# Side-chain swaps in a nanobody directed at a Haplochromini Ig-like protein

The target is an Ig-like domain-containing protein from Haplochromini.

Target sequence: FLSSLFYLSVFFCSLSVPPPQVVNVTDADESVLLPFKTTAVLPQHVTVEWTLTEPTERMVHVYESGNNQPDNQDQDYKDRTEMKEDPLRTGDLSLTLKKPRLTDSGIYTCTVCNKDGHMLLQRVVTLRWKQSAS

Starting nanobody, numbered sequentially along the chain: QVQLQESGGGLVQAGGSLRLSCAASGITISGKILAWYRQTPGKQRERIAIISSDNRTEYVDSVKGRFTISRDDAKNTMYLQMNSLIPEDTAVYYCNLYSLEYGFTIMFWGRGTQVTVSS

Folding the sequences together gives this model.
């Protein structure tokens, strides 16, 4: 089990693939932005899901065709997440995470799926908690 | 709209060959990193081959020597030549493109094409 993760890590180092973007946050920040902006034209009927994928899988925010759907949201994120208005028209799928906590640290993945569940585009962002400078 | 459209999948006997194509529209593949993934039911998608903008390639061990990824930037198309196919290669094959937008890497996905290798 752990051996397979180790092998994947070694193989991944050989090509020049841009590393996932890192967003740093401290206890001085009232909120943090997980950026996702695209010029791609999005279909009208998509689901946009922000998920914490590491260290544990958590549903962070779900947007479906004009509606935020908090019932699918992990309780730890309730009332702390916001997307911009009209994200499908503007192409700005960024997520604002309010009142960030150390336990929010990890790898976030945003996935855009069509109504058939087919994955169209995807963005990976690492949120890193840093000790406050001075 | 950005679309990645795979073709060339189908049913083939073990030991046979297939050539998959991925045609991109609404986005130019030149300067971008491209990959083939595959997925069997109940498992996560696995990246099996990747090609850089300057034609450097890497493969997972299970396909190395049998599969060849290539690109034709003038035709805006990527390919996967699959030789010496075995039943374990049965999967849905997905085209994947890494694009840099506003300083951020975004992955675009194709709809997938089924490859079935019969014994």
């Amino acid at each position: 089990f752990l051996s397979s993760l180790f092998y994947l890590s070694v193989f991944f180092c050989s090509l020049s693939v841009p590393p996932p973007q890192v967003v740093n946050v401290t206890d001085a920040d009232e909120s943090v932005l997980l950026p996702f902006k695209t010029t791609a034209v999005l279909p009208q009927h998509v689901t946009v899901e922000w998920t914490l994928t590491e260290p544990t899988e958590r549903m962070v925010h779900v947007y479906e065709s004009g509606n935020n759907q908090p019932d699918n949201q992990d309780q730890d994120y309730k009332d702390r997440t916001e997307m911009k208005e009209d994200p499908l028209r503007t192409g700005d799928l960024s997520l604002t995470l309010k009142k960030p906590r150390l336990t929010d640290s990890g790898i976030y993945t945003c996935t855009v799926c069509n109504k058939d569940g087919h994955m169209l585009l995807q963005r990976v962002v690492t949120l890193r908690w840093k000790q406050s400078a001075s | 709209q950005v679309q990645l459209q795979e073709s060339g999948g189908g049913l083939v006997q073990a030991g046979g060959s297939l050539r998959l194509s991925c045609a991109a529209s609404g986005i130019t593949i030149s300067g971008k990193i491209l990959a083939w993934y595959r997925q069997t039911p109940g498992k996560q998608r696995e990246r099996i081959a990747i090609i850089s903008s300057d034609n450097r390639t890497e493969y997972v061990d299970s396909v190395k020597g049998r599969f060849t990824i290539s690109r034709d930037d003038a035709k805006n198309t990527m390919y996967l030549q699959m030789n010496s196919l075995i039943p374990e290669d049965t999967a849905v094959y997905y085209c994947n493109l890494y694009s840099l937008e506003y300083g951020f890497t975004i992955m675009f996905w194709g709809r997938g094409t089924q490859v079935t290798v019969s014994s």

All structures and changes in binding are computed predictions, unconfirmed by measurement.

## 1. I50→F, Y59→K and I106→M

In the binder's CDR2, I50 rests on target L15, while Y59 has no stable partner. In CDR3, I106 sits against target F36, T38 and L121.

Set against the starting sequence, this variant is predicted to bind far more weakly. No reliable pose emerges, so contacts cannot explain the loss, and the starting sequence remains the parent.

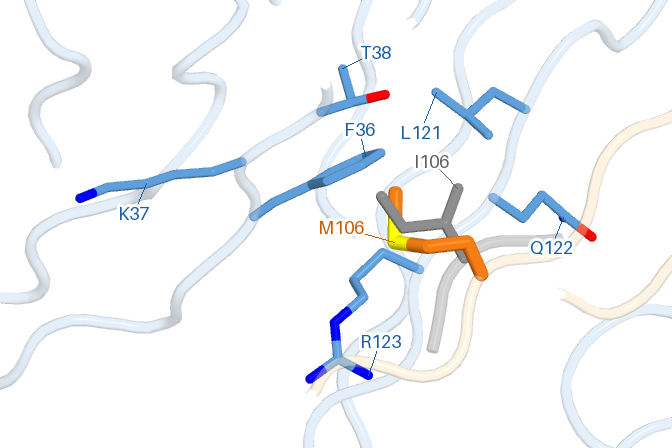
I106→M beside target F36, T38 and L121, with the old side chain gray, the new one orange and target residues blue. The close-ups each come from a single predicted structure, whose polar contacts are dashed; some don't hold up in repeat predictions, and the text doesn't count them.

## 2. Y98→E and M107→F

Both swaps lie in CDR3. Y98 contacts target V17, and M107 lies against target Q122 while their backbones hydrogen-bond.

The modelled interface is better than the parent's, and both swaps are carried forward. E98 grazes target P18, and F107 keeps only the backbone bond. Binder V2 gains a backbone bond with target V41, and binder T105 switches its bond from target R123 to Q21. The benefit may be indirect and cannot be assigned to either swap.

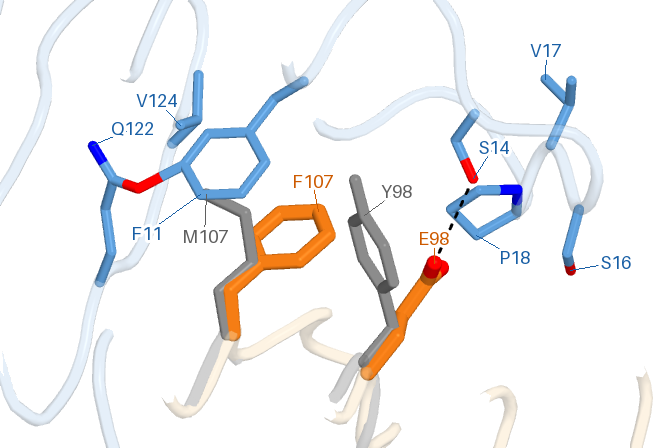
M107→F and Y98→E with target V17, P18 and Q122.

## 3. S52→T, Y59→I and F104→Q

S52 and Y59 in CDR2 make no lasting contact, whereas F104 in CDR3 leans on target P35 and R123.

Predicted engagement intensifies greatly, making this variant the parent sequence. Q104 retains both partners, adds target F36 and hydrogen-bonds to the backbone of target K37. Binder G103 and T105 gain bonds to target Q21 and R123, respectively. An amide can satisfy backbone groups as a phenyl ring cannot, which may explain the gain, although T52 and I59 could contribute without touching the target.

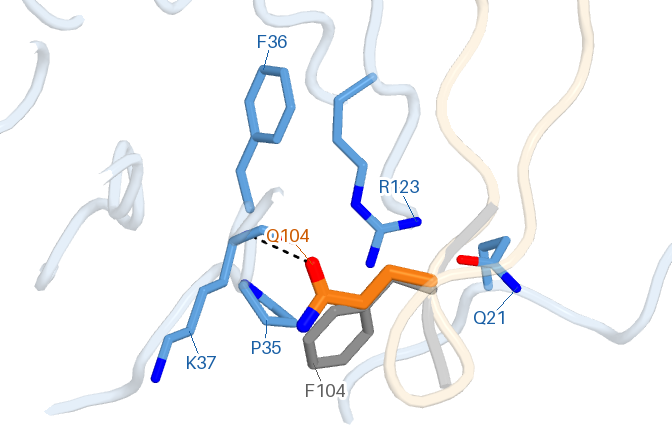
F104→Q among target P35, F36, K37 and R123.

## 4. L100→T, E101→N and Q104→R

Within CDR3, L100 brushes target P19, E101 hydrogen-bonds to target T38 and T39, and Q104 contacts target P35 to K37 and R123.

Computed affinity declines steeply, so the parent sequence stands. The binder adopts a different pose, with T100 on target R128 and both N101 and R104 disengaged. Losing two hydrogen-bonding anchors together plausibly releases this target loop.

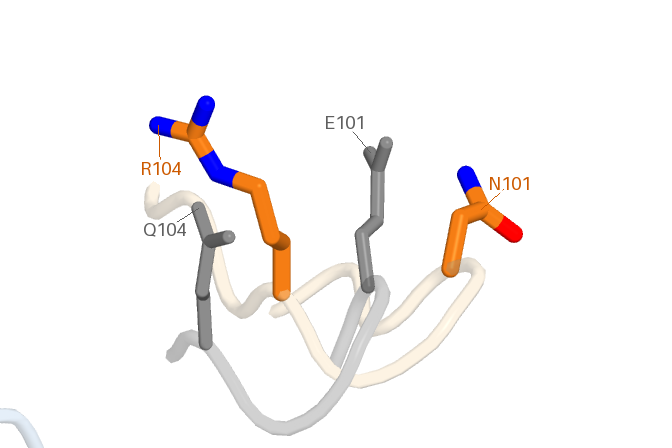
Q104→R and E101→N, with the old binder laid onto the new pose and no target residue near enough to draw.

## 5. T105→V and F108→K

The backbone of CDR3 residue T105 bonds to target Q21 and R123, and F108 lies against target A40 and L121.

Given these swaps, the binder is expected to bind far worse, and neither is kept. It docks differently, with V105 on target T126 and K108 lacking a partner. A charged lysine probably suits the nonpolar patch poorly, though its effect is not isolated.

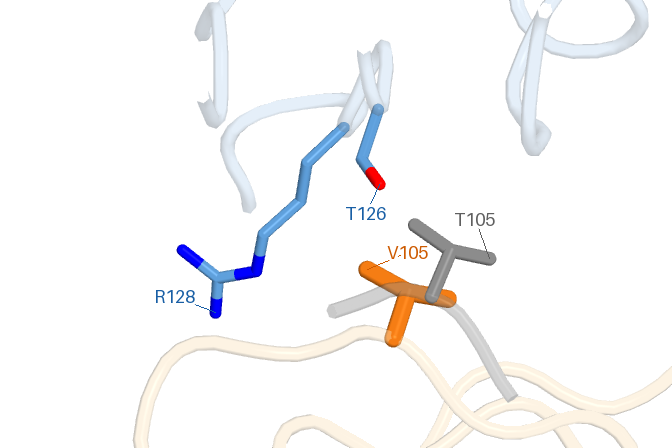
T105→V near target T126 and R128, with the old binder laid onto the new pose.

## 6. E98→F, Y102→G and F107→M

In the parent's CDR3, E98 skims target P18, Y102 covers target K37 and T39, and F107 pairs with the backbone of target Q122.

The computed verdict is a large loss, and the variant is dropped. F98 reaches target V17 and M107 regains side-chain contact with Q122, but G102 holds nothing, and both bonds to target Q21 disappear. Glycine removes a packing surface and loosens the loop, which may outweigh the added contacts.

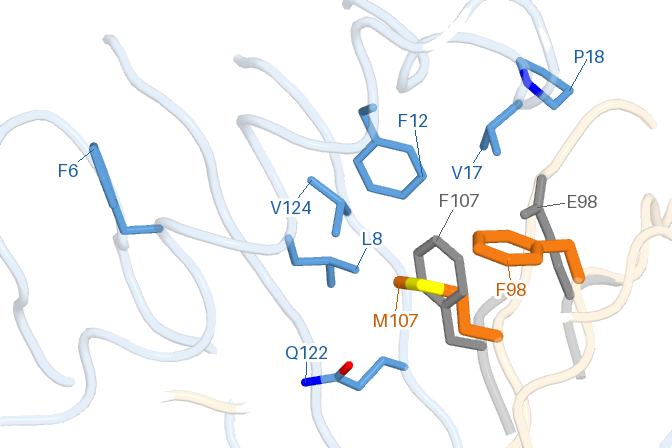
F107→M and E98→F with target V17, P18 and Q122.

## 7. T105→H and I106→T

Of these CDR3 neighbours, T105 bonds to target Q21 and R123, and I106 nestles among target F36, T38 and L121.

Compared with the parent sequence, which is retained, predicted binding is far inferior. H105 meets target P18 and keeps the R123 bond but leaves Q21, while T106 loses target T38. Threonine may be too small and polar for this largely hydrophobic site.

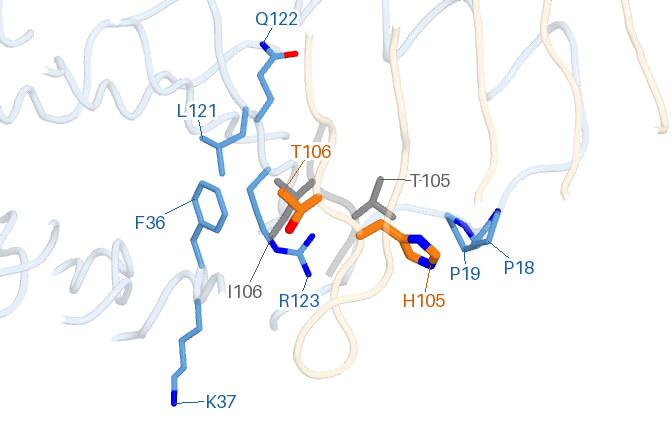
I106→T and T105→H with target P18, F36, L121 and R123.

## 8. F107→Y and F108→E

At the end of CDR3, F107 shares a backbone bond with target Q122, and F108 covers target A40 and L121.

The interface is predicted to be far worse, leaving the parent unchanged. Without a dependable pose there are no new contacts to interpret. The cost of burying a charge at position 108 would, however, fit both this glutamate and the earlier lysine.

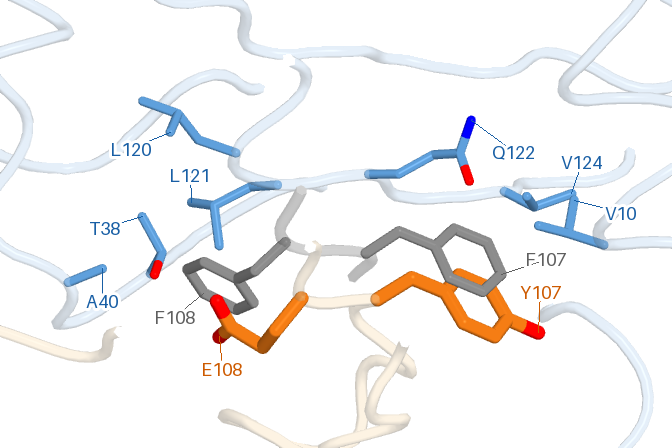
F107→Y and F108→E near target A40, L121 and Q122.

## 9. E98→L, L100→R and Y102→F

CDR3 residues E98 and L100 lightly touch target P18 and P19, respectively, and Y102 rests on target K37 and T39.

Modelled engagement wanes sharply, and the swaps are discarded. L98 contacts target V17 and P18, R100 grazes P18, and F102 keeps the tyrosine's partners. Binder G103 and T105, however, release target Q21. A subtly altered loop conformation may therefore cost more than the extra hydrophobic contact returns.

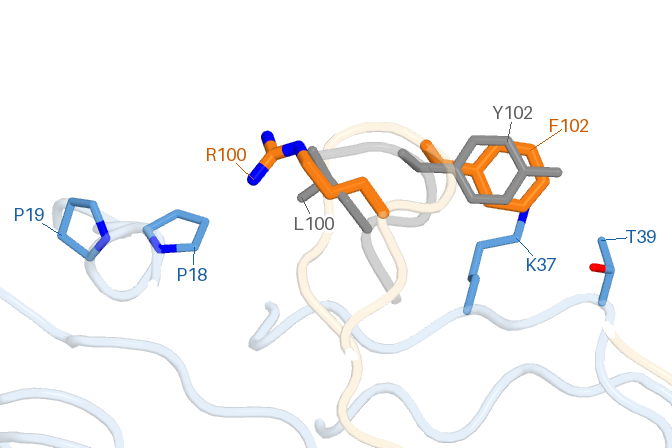
Y102→F and L100→R with target P18, P19, K37 and T39.

## 10. E58→K, I106→W and F108→S

E58 in CDR2 touches target C13. In CDR3, I106 and F108 together cover target F36, T38, A40 and L121.

Predicted affinity falls far below that of the parent sequence, which stays. The pose is too uncertain to supply an explanation, although tryptophan might crowd one site while serine underfills the other.

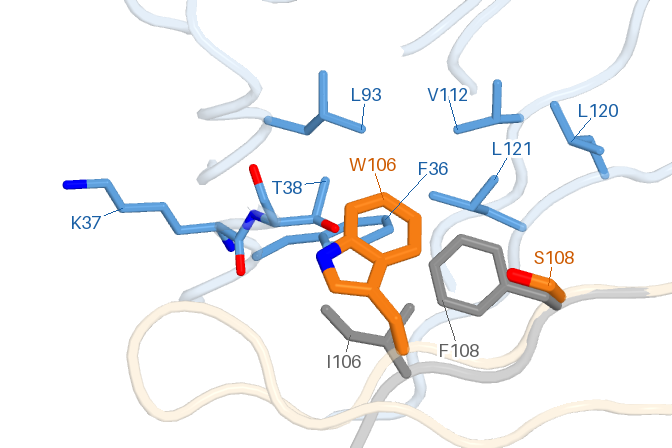
I106→W and F108→S near target F36, T38 and L121, with the variant laid onto the parent's pose.

## 11. L100→F, I106→T and F107→L

Along CDR3, L100 just reaches target P19, I106 contacts target F36, T38 and L121, and F107 bonds to the backbone of target Q122.

With these swaps the binder is expected to bind much worse, so none is adopted. F100 finds no steady partner, L107 preserves the backbone bond, and T106 again loses target T38. The bonds to target Q21 also vanish. This second loss involving T106 suggests, without proving, a preference for isoleucine.

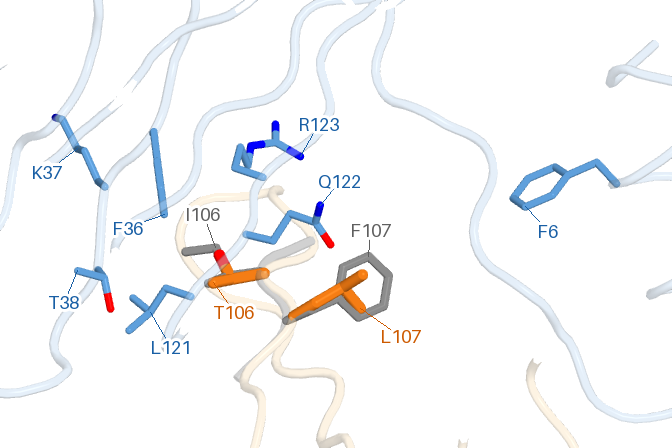
I106→T and F107→L with target F36, T38, L121 and Q122.

## 12. Y102→D and F107→K

Of these two CDR3 aromatics, Y102 lies across target K37 and T39, while F107 holds target Q122 through its backbone.

The prediction is a heavy loss, and the parent is kept. The pose shifts and D102 disengages, although K107 maintains the backbone bond. Binder E101 loses one bond to target T39, and those to target Q21 break. Removing the ring at 102 is a plausible cause, but either new charge could contribute.

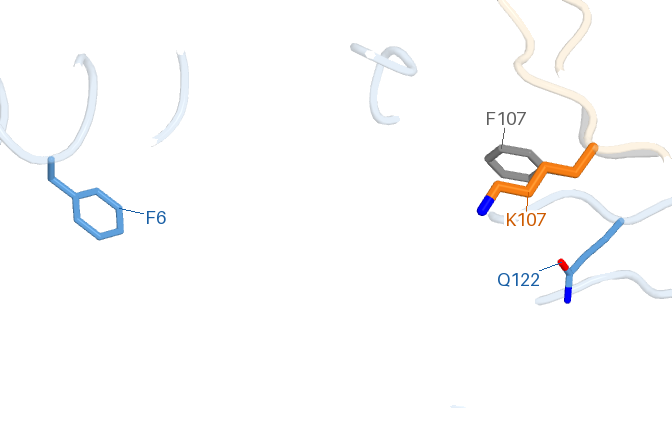
F107→K with target F6 and Q122.

## 13. Y102→R and Q104→F

Both CDR3 residues meet target K37, Y102 by packing and Q104 by a hydrogen bond to its backbone. Y102 also touches target T39, and Q104 target P35, F36 and R123.

Set against the parent sequence, the variant shows far inferior computed binding and is rejected. No trustworthy pose reveals why. Phenylalanine cannot make the glutamine's bond, but earlier designs dock with F104, so R102 may share responsibility.

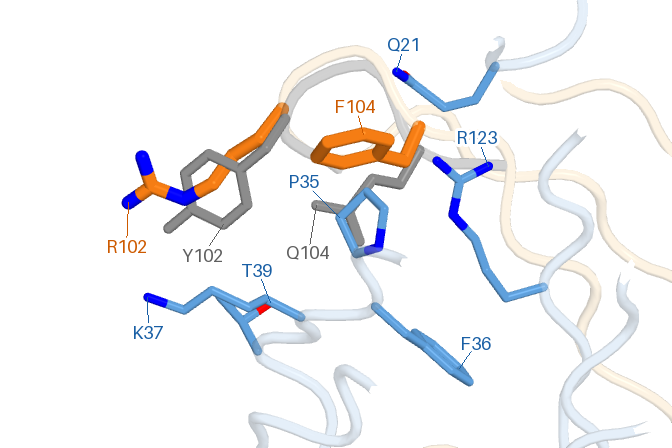
Q104→F and Y102→R near target P35, K37, T39 and R123.

## 14. E101→D, Y102→K and G103→D

In this CDR3 stretch, E101 bonds to target T38 and T39, Y102 contacts target K37 and T39, and the G103 backbone bonds to target Q21.

The modelled interface is much poorer, and the parent persists. D101 preserves the threonine bonds, but K102 scarcely reaches T39, and both D103 and binder T105 lose Q21. This points toward the missing ring or the loss of glycine's backbone freedom more than the shorter acid.

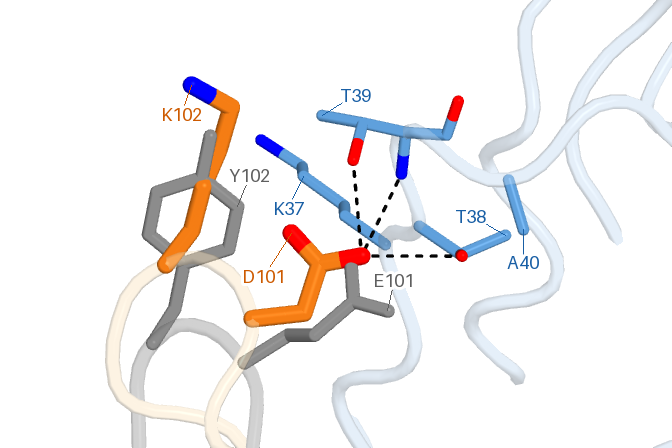
E101→D and Y102→K with target K37, T38 and T39.

## 15. I33→V, L34→N and N55→G

I33 and L34 lie in CDR1 and N55 in CDR2, and none touches the target consistently.

Predicted engagement strengthens, and all three swaps are kept. The new residues also lack steady contacts, but the pose shifts, bringing binder framework residue E46 against target S14 and letting the binder's R47 backbone bond to target S14 and L15. The effect appears indirect, and the contacts single out no swap.

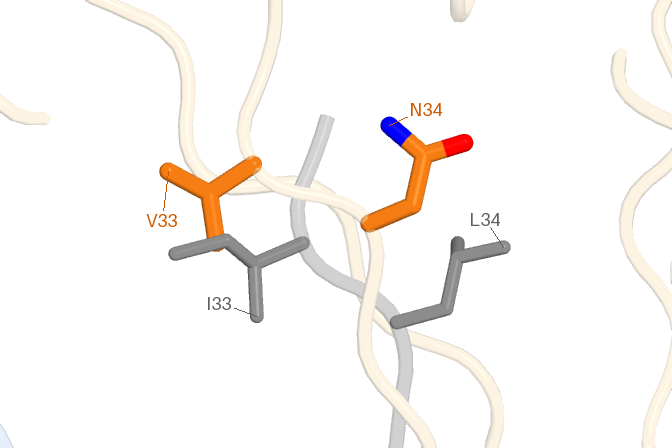
I33→V and L34→N, with no target residue near enough to draw.

## What the predictions favor

The best design is variant 15, predicted to bind far better than the start. It carries I33→V, L34→N, S52→T, N55→G, Y59→I, Y98→E, F104→Q and M107→F.

Final sequence: QVQLQESGGGLVQAGGSLRLSCAASGITISGKVNAWYRQTPGKQRERIAIITSDGRTEIVDSVKGRFTISRDDAKNTMYLQMNSLIPEDTAVYYCNLESLEYGQTIFFWGRGTQVTVSS

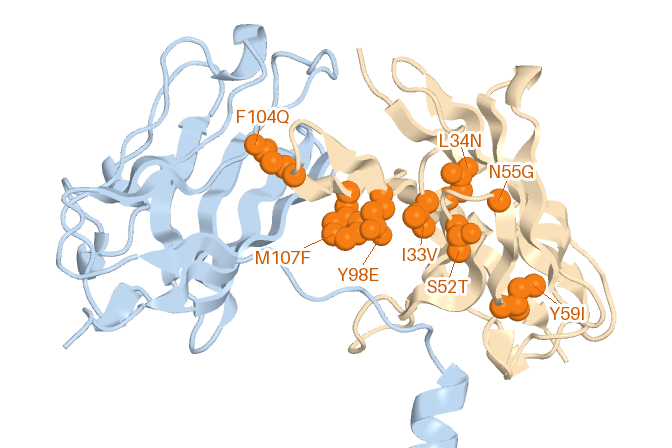
The whole final complex, with the target pale blue, the binder pale orange and side chains that differ from the start as orange spheres.

CDR3 carries the core of the modelled interface. Binder F107 and W109 pair by backbone with the target strand at Q122 and L120, while framework V2 bonds to target V41, R47 holds target S14 to V17, and R111 forms a salt bridge with target D116.

Because swaps always come in groups, individual preferences remain inferences. The predictions favor an acid at binder position 101 for target T38 and T39, tyrosine at 102 against target K37, and glutamine at 104 for that residue's backbone. They favor binder G103 and T105, whose backbones hold target Q21, and hydrophobic I106 and F108 over target F36, A40 and L121. Glutamate at 98 and phenylalanine at 107 accompany the better designs despite little side-chain contact.

The changes to avoid, on this evidence, are charged or small residues at 108, polar or bulkier ones at 106, hydrophobic ones at 98, replacement of Y102, and swaps that pull CDR3 away from target Q21.